# Walking through an antibody interface on the sulfur carrier protein ThiS

The most distinctive residue of this site is a leucine on an exposed loop of the target, a greasy side chain that both antibody chains can reach. The target is ThiS from Helicobacter, a small protein that carries sulfur for thiamine synthesis. The binder is an antibody Fv, with one heavy and one light variable domain. Structures and outcomes alike are computed; no experiment has tested any of these effects.

Target, ThiS: MQVRLNGKNISTQTTTLLHLLQEYKIDTKSIAVAINLEVIKRDKWDTHSLKEGDTIECLTFLGGG

Starting design, heavy and light chains: VH: QVQLVQSGAEVKKPGSSVKVSCKTSGGDFDDFVINWVRQAPGQGPEWMGRVFALFGTTNYAQKFQGRITITADKSTSTAYMELSSLTSEDTAIYYCARLYVRGRRRSLGYWGQGTLVTVSS VL: QSVLTQPPSASGTPGQRVTISCSGSSSNIGAYGVNWYQHLPGTAPKLLMSSNNYRPSGVPARFSGSKSGTSASLAISGLRSEDEADYYCASLEYRTLDWVFGGGTKLTVL

This is the structural model for those sequences.
């Protein structure tokens, strides 16, 4: 399936948000995740199904300072 | 009820910057996704970018990348949009709008009153 | 240029039905549907319809919307002088989730 993760188009065989984050070795310690502009609560990551064309943003403190 | 109140009109010279504020009330600011849209005379609206108030993460339209900075201040529940290197083509009414999400619906459901920015040479 | 295409103007007389069209593509209206905004200059834009045909609370029932493929339509039945305004369609763009807009339709009530 094709999704967009943090601005990059990617292909994945994973079907849940949590497995996708694990596949790409995303540090999940201090992040939130939005899919198609909706923030997905952390306790839902392991059951949230990915869909073709989803846009996934990892929301982090970007330390722009 | 969610309300967005923007700063007042500004007159700017070419080459300068403008920073427009968008003070929010009603609801939890951390849940807000504030979008910025402008409309120049005789033109349709143009999306500029957004900030997720949670952590301050931004997305910018490619056209404005490098000239735009959008920020969120949790302590005052206020979002800001700064546009630099202004030209007369940046003369427009600038709006902030809050994203509304329910199920599959996504819309800009709450809008500020608009801020006129005039760039005169 | 606006990403979505609308007629620049529309008109009708009180009591008539008017429609305003909006044309997009598979990467916007086809993927995400359409929203409609009513705008009276000097005021904030108002969300009129979302997700093609959902009417928010407080919007009169004489407003309705539809989508077919990559095109959409806003219909106003029982036209009233207070409906004279600018109308904009909007959608999200596939993958980037940028908002994209029509150029607007100025509705005149004669």
């Amino acid at each position: 399936m094709q999704v967009r993760l943090n601005g990059k188009n990617i292909s994945t065989q994973t079907t849940t948000l949590l497995h996708l984050l694990q596949e790409y070795k995303i540090d999940t310690k201090s992040i939130a995740v939005a899919i198609n502009l909706e923030v997905i609560k952390r306790d839902k990551w392991d059951t949230h199904s990915l869909k073709e064309g989803d846009t996934i943003e990892c929301l982090t403190f970007l330390g722009g300072g | 009820q969610v309300q967005l109140v923007q700063s007042g009109a500004e007159v700017k010279k070419p080459g300068s910057s403008v920073k427009v504020s968008c003070k929010t009330s009603g609801g939890d600011f951390d849940d807000f996704v504030i979008n910025w849209v402008r409309q120049a005379p005789g033109q349709g609206p143009e999306w500029m970018g957004r900030v997720f108030a949670l952590f301050g993460t931004t997305n910018y339209a490619q056209k404005f990348q490098g000239r735009i900075t959008i920020t969120a201040d949790k302590s005052t529940s206020t979002a800001y949009m700064e546009l630099s290197s202004l030209t007369s083509e940046d003369t427009a009414i600038y709006y902030c709008a809050r994203l509304y999400v329910r199920g599959r619906r996504r819309s800009l459901g709450y809008w500020g009153q608009g801020t006129l920015v005039t760039v005169s040479s | 240029q606006s990403v979505l295409t609308q007629p620049p103007s529309a008109s009708g007389t009180p009591g008539q039905r008017v429609t305003i069209s909006c044309s997009g593509s598979s990467s916007n209206i086809g993927a995400y549907g359409v929203n409609w905004y009513q705008h009276l200059p000097g005021t904030a834009p108002k969300l009129l319809m979302s997700s093609n045909n959902y009417r928010p609370s407080g919007v009169p029932a004489r407003f309705s919307g539809s989508k077919s493929g990559t095109s959409a339509s806003l219909a106003i039945s029982g036209l009233r002088s207070e409906d004279e305004a600018d109308y904009y369609c909007a959608s999200l763009e596939y993958r980037t989730l940028d908002w994209v807009f029509g150029g607007g339709t100025k509705l005149t009530v004669l």

Residues are numbered sequentially along each chain. The leucine is target Leu37. Around it lie a hydrophobic strand (target Ala32 to Ile35), a second strand with Leu59, and a polar loop running from Ser49 to Thr55. In the starting model, heavy Arg50, heavy Leu99, light Leu92 and light Leu97 all pack on Leu37. Each mutant below is compared with the parent sequence, meaning the best design so far.

1. The first mutant carries heavy p.Phe55Ile/p.Arg104Met. Phe55, in CDR-H2, packs on target Ile31, Leu59, Thr60 and Phe61; Arg104, in CDR-H3, sits close to target Lys51, which has the same charge. The mutant is expected to be a much weaker binder, and the parent sequence stands. The model finds no reliable placement for it, so new contacts cannot be read. One plausible reason is that isoleucine offers less surface than phenylalanine to a hydrophobic patch.

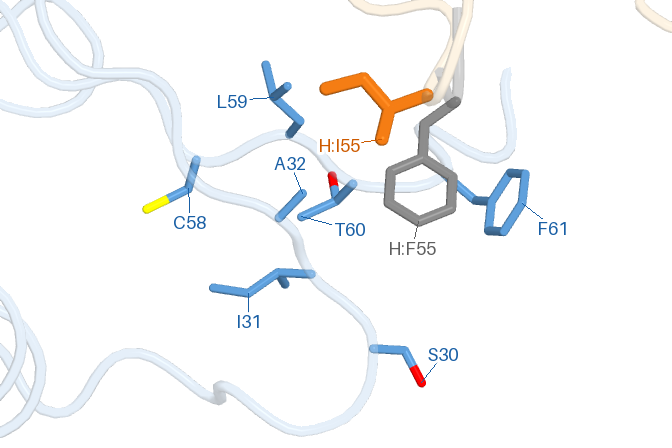
Heavy p.Phe55Ile, with the old side chain in gray, the new one in orange and target residues including Ile31, Leu59 and Phe61 in blue, laid onto the parent's pose. Each close-up shows one of several predicted models, with close polar atoms joined by dashes; the text goes by what most predictions agree on, which may be fewer bonds.

2. Next come heavy p.Phe55Glu/p.Arg104Gln and light p.Thr96Gly. The parent's Phe55 and Arg104 are as before, while light Thr96, in CDR-L3, only grazes target Arg4. The combination is predicted to be strongly deleterious, so none of it is kept. Again the modelled pose is unreliable. Glutamate would set a charge against greasy Leu59 and Phe61, which probably costs binding, though the three swaps are not separated.

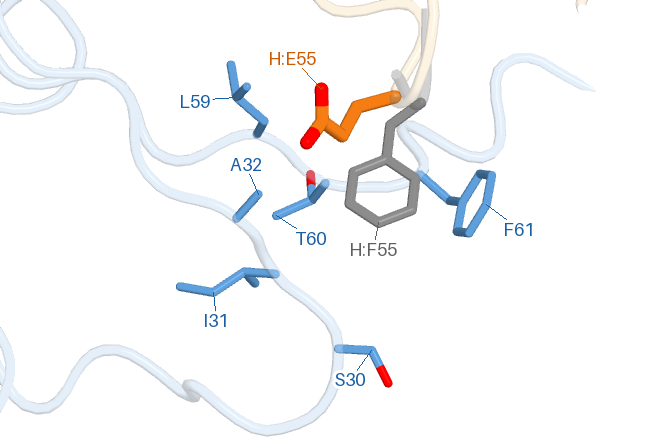
Heavy p.Phe55Glu beside target Ile31, Leu59, Thr60 and Phe61, laid onto the parent's pose.

3. This mutant combines heavy p.Phe55Val with light p.Leu92Val/p.Arg95Tyr. Light Leu92 packs on target Leu37. Light Arg95 packs on and hydrogen-bonds to target Asn9, and its backbone bonds to Thr55. Predicted binding is greatly reduced, and the parent sequence is unchanged. No trustworthy pose emerges. Two of the swaps shrink hydrophobic side chains and the third removes a charge; any of them could contribute.

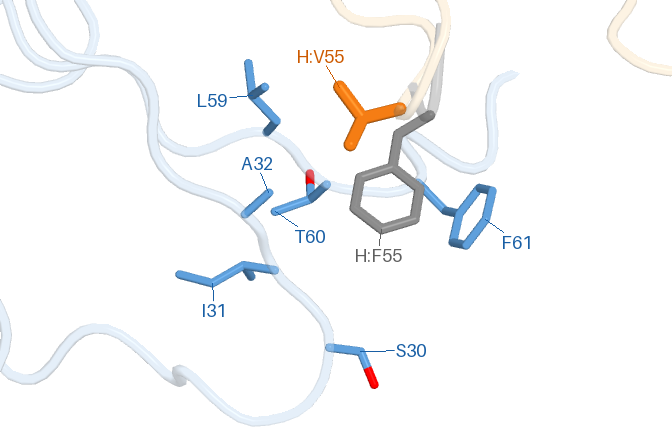
Heavy p.Phe55Val near target Ile31, Leu59, Thr60 and Phe61, laid onto the parent's pose.

4. Here the swaps are heavy p.Arg50Gln/p.Leu99Gly, at two positions that both pack on target Leu37, from CDR-H2 and CDR-H3. The pair is predicted to destabilize the complex severely, and the parent sequence carries on. The model cannot place this mutant with confidence either. Glycine has no side chain to cover Leu37 and glutamine is polar, so the leucine is probably left poorly covered.

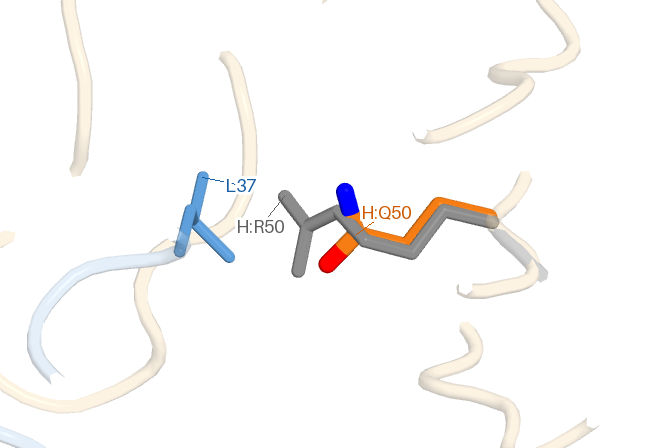
Heavy p.Arg50Gln facing target Leu37, laid onto the parent's pose.

5. The swaps are heavy p.Leu54Val/p.Arg106Lys. Leu54, in CDR-H2, lightly brushes target Ala32. Arg106, in CDR-H3, hydrogen-bonds to the backbone of target Asn36 and forms a salt bridge with Glu38. This mutant is expected to be a weaker binder, by a moderate margin, and is set aside. Val54 grazes Ala32 and Leu59, while Lys106 merely packs on Asn36. Losing both polar contacts at 106 likely outweighs new hydrogen bonds from heavy Phe55 and Thr57 to the target's Leu62 and Thr60.

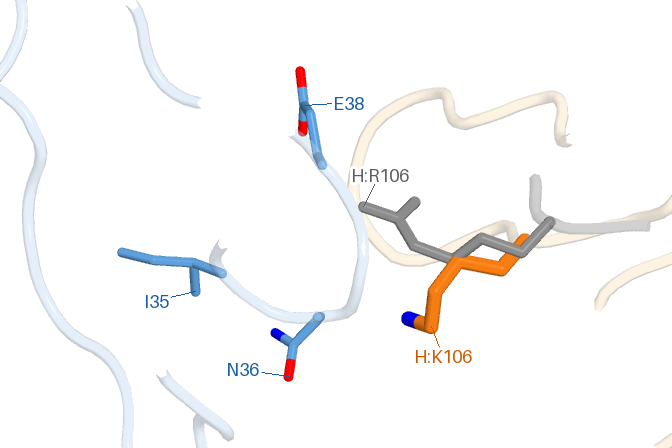
Heavy p.Arg106Lys with target Ile35, Asn36 and Glu38.

6. Now heavy p.Leu54Pro/p.Gly103Thr. In the parent, Leu54 still only brushes Ala32, and Gly103, in CDR-H3, touches target Glu38 just as lightly. The mutant is predicted to be highly deleterious, and neither swap is retained. With no dependable pose, the contacts do not explain the size of the drop. Proline restricts the backbone, which may disturb the CDR-H2 loop.

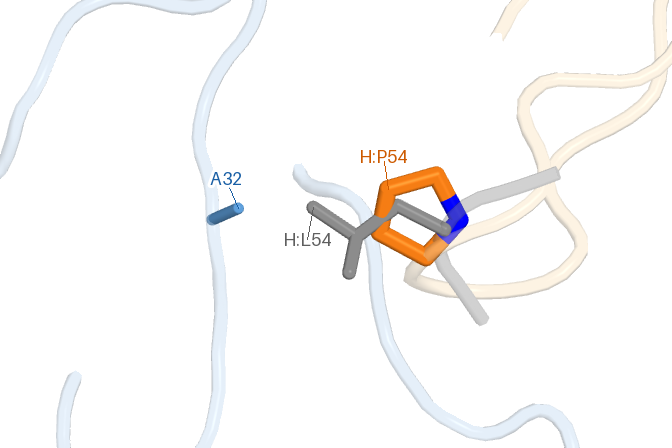
Heavy p.Leu54Pro near target Ala32, laid onto the parent's pose.

7. Heavy p.Asn59Asp is joined by light p.Tyr94Phe/p.Leu97Ile. Heavy Asn59 grazes target Glu57, light Tyr94 packs on Gly53, and light Leu97 packs on Asn36, Leu37 and Thr55. Predicted binding falls sharply, so the parent sequence holds. The antibody adopts a different pose: Asp59 gains a salt bridge with target Arg4, but Phe94 has no steady contact and Ile97 loses Thr55. The new charge pair apparently does not repay what the light chain gives up.

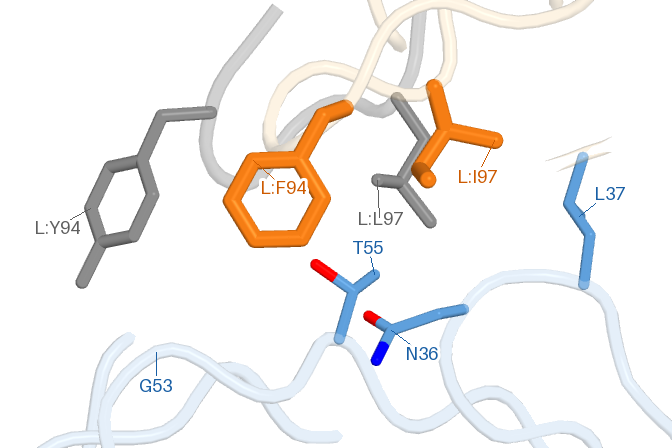
Light p.Tyr94Phe/p.Leu97Ile with target Asn36, Leu37, Gly53 and Thr55.

8. The swaps are heavy p.Phe52Met and light p.Arg95His. Heavy Phe52, in CDR-H2, packs on target Leu59; light Arg95 holds Asn9 and Thr55 as described earlier. The mutant is expected to bind far more weakly, and the parent sequence remains. Its pose is not reliable. Methionine lacks the aromatic ring and histidine is smaller than arginine, but which matters more is unknown.

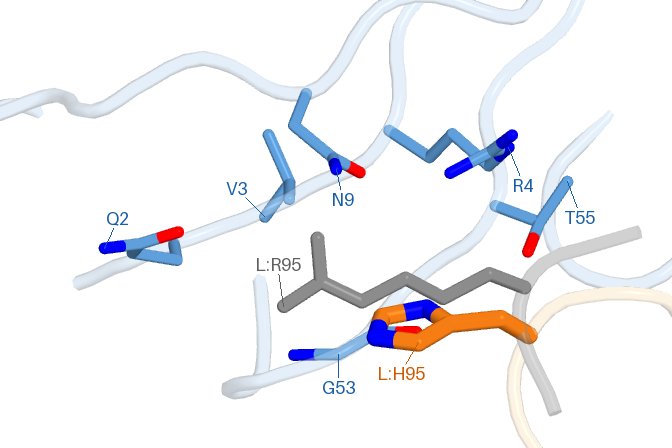
Light p.Arg95His among target residues including Arg4, Asn9, Gly53 and Thr55.

9. Heavy p.Arg50Tyr/p.Tyr100Glu comes next. Arg50 packs on target Leu37, whereas Tyr100, in CDR-H3, has no steady contact with the target. The pair is expected to enhance affinity, and both swaps are carried forward. Tyr50 still packs on Leu37 and Glu100 still touches nothing steadily, but the whole pose shifts. Heavy Phe55 trades target Thr60 and Phe61 for Val33, Ala34 and Glu57, and heavy Phe52 leaves Leu59. An aromatic ring probably suits Leu37 better than a charged side chain does.

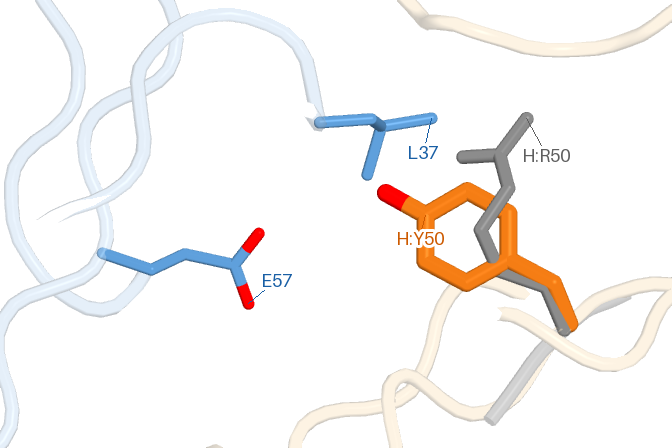
Heavy p.Arg50Tyr with target Leu37 and Glu57, the old binder laid onto the new pose.

10. Onto that parent go heavy p.Thr57Ser/p.Arg106His. Thr57, in CDR-H2, now packs on and hydrogen-bonds to target Glu57, and Arg106 hydrogen-bonds to the backbone of Asn36. Predicted binding is improved, and both swaps join the parent sequence. Ser57 and His106 keep those hydrogen bonds. Elsewhere, heavy Val33 reaches target Leu37, heavy Leu54 packs on Ala32 and Val39, and heavy Arg104 no longer crowds Lys51. Easing that like-charge contact may help.

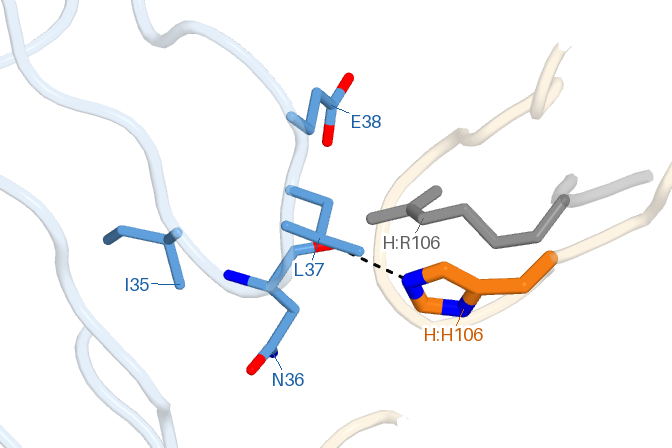
Heavy p.Arg106His with target Ile35, Asn36, Leu37 and Glu38.

11. Two CDR-H2 aromatics change together in heavy p.Phe52Val/p.Phe55Met. In this parent, Phe52 packs on target Ala34, Leu37 and Val39, and Phe55 covers Ala32, Val33, Ala34, Glu57, Cys58 and Leu59. The double swap is predicted to destabilize the complex by a wide margin, and the parent sequence is kept. Val52 barely meets Leu37 and Leu59, Met55 shifts towards Thr60 and Phe61, and heavy Ser57 loses its bond to Glu57. The likely cause is lost aromatic surface.

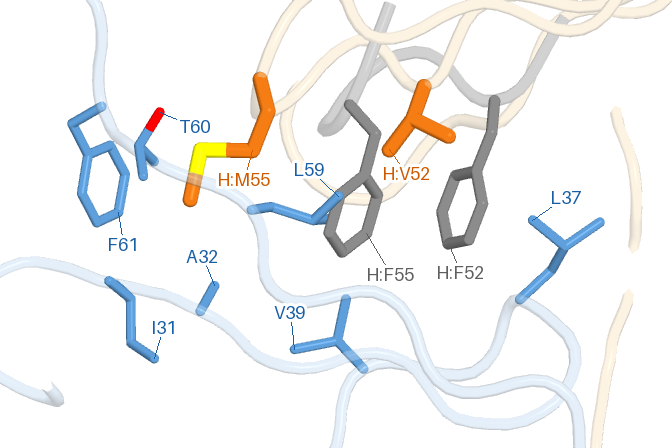
Heavy p.Phe52Val/p.Phe55Met with target residues including Ala32, Leu37, Val39 and Leu59.

12. Heavy p.Val101Ile/p.Arg104Leu is paired with light p.Leu97Tyr. Val101, in CDR-H3, packs on target Glu38. Arg104 now hydrogen-bonds to the backbone of Glu52 and forms a salt bridge with Asp54, while light Leu97 packs on Asn36, Leu37 and Thr55. This is expected to be a far weaker binder, and the parent sequence is untouched. Ile101 adds Leu37 and Tyr97 gains a hydrogen bond to Asn36, yet Leu104 touches nothing steadily and heavy His106 loses the Asn36 backbone. Uncharged leucine cannot replace the salt bridge, a likely part of the loss.

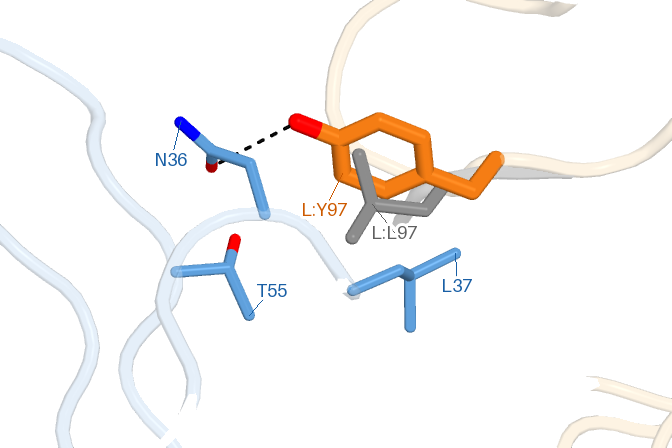
Light p.Leu97Tyr with target Asn36, Leu37 and Thr55.

13. Two prolines enter in heavy p.Leu54Pro/p.Arg104Pro. Leu54 packs on target Ala32 and Val39; Arg104 has its contacts with Glu52 and Asp54. The mutant is predicted to be severely deleterious, leaving the parent sequence in place. No confident placement is modelled. Proline can supply neither arginine's charge nor its hydrogen bond, which probably accounts for some of the effect.

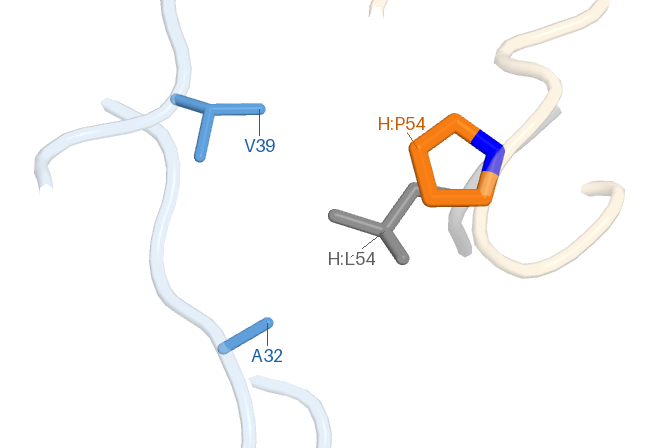
Heavy p.Leu54Pro near target Ala32 and Val39, laid onto the parent's pose.

14. This triple mutant is heavy p.Ala53Pro/p.Val101Thr/p.Gly103Asn. Ala53, in CDR-H2, has no steady target contact, Val101 packs on target Glu38, and Gly103 hydrogen-bonds to Glu38 through its backbone. The trio is predicted to stabilize the complex, and all three swaps are carried forward. Thr101 and Asn103 keep their predecessors' contacts, and Pro53 still touches nothing steadily. The visible change is at heavy Arg104, which gains a backbone bond to Glu38, a side-chain bond to the backbone of Ser49 and packing on Lys51. That firmer hold may explain the gain, but no single swap can be credited.

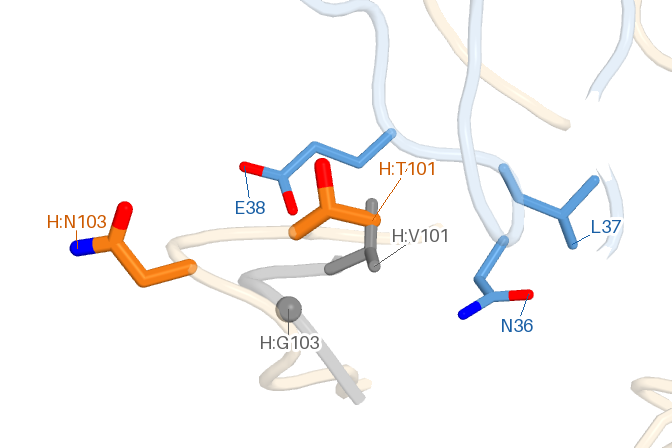
Heavy p.Val101Thr/p.Gly103Asn with target Asn36, Leu37 and Glu38.

15. Heavy p.Leu99Tyr/p.Asn103Lys follows. Leu99 packs on target Leu37, and Asn103 bonds to Glu38 through its backbone. Predicted binding is reduced, clearly though not drastically, and the parent sequence stays. Tyr99 keeps Leu37 and adds a hydrogen bond to the backbone of Asn36, but heavy His106 loses its own bond there. Lys103 has no steady contact, and heavy Arg104 and light Tyr94 each lose a hydrogen bond. The new bond probably does not cover these losses.

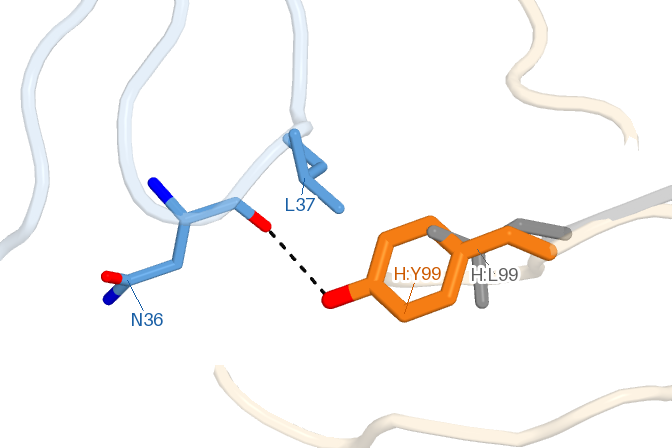
Heavy p.Leu99Tyr with target Asn36 and Leu37.

The best design overall is therefore the mutant from paragraph 14, which is predicted to bind much more strongly than the starting design. It carries heavy p.Arg50Tyr/p.Ala53Pro/p.Thr57Ser/p.Tyr100Glu/p.Val101Thr/p.Gly103Asn/p.Arg106His and an unaltered light chain.

Final design, heavy and light chains: VH: QVQLVQSGAEVKKPGSSVKVSCKTSGGDFDDFVINWVRQAPGQGPEWMGYVFPLFGSTNYAQKFQGRITITADKSTSTAYMELSSLTSEDTAIYYCARLETRNRRHSLGYWGQGTLVTVSS VL: QSVLTQPPSASGTPGQRVTISCSGSSSNIGAYGVNWYQHLPGTAPKLLMSSNNYRPSGVPARFSGSKSGTSASLAISGLRSEDEADYYCASLEYRTLDWVFGGGTKLTVL

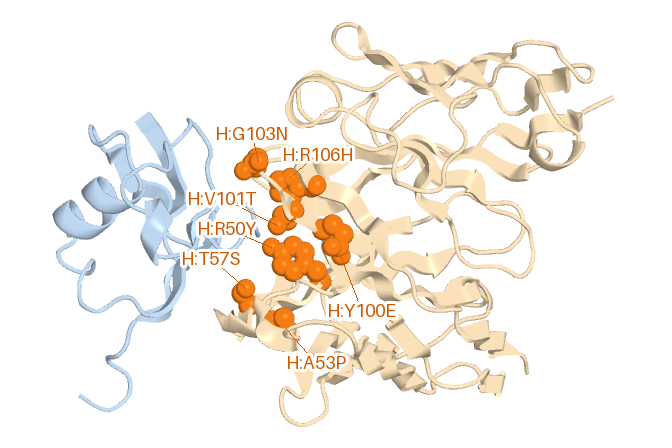
The whole final complex, target pale blue and binder pale orange, with the side chains that differ from the start as orange spheres.

What does this target want from a binder? The predictions favor a greasy, partly aromatic surface over Leu37 and the neighboring strands. Heavy Phe52 and Phe55 are its core: every smaller or charged replacement tried there accompanies a large predicted loss. Heavy position 50 does well as tyrosine, and leucine looks best kept at heavy 54 and 99 and at light 97.

Around that core, the polar loop calls for matched charge and hydrogen bonding. Heavy Arg104 pairs with target Asp54, and no mutant that replaces it is predicted to improve binding. Heavy position 106 should reach the backbone of Asn36, as histidine does and lysine does not. In the light chain, Tyr94 and Arg95 are worth keeping, since Arg95 pairs with target Glu52 in the final model.

The things to avoid are proline at heavy 54, charge at heavy 55, and trading a shared network of contacts for one new bond. Because the swaps always came in groups, each lesson about a single position remains a well-supported guess, not an isolated result.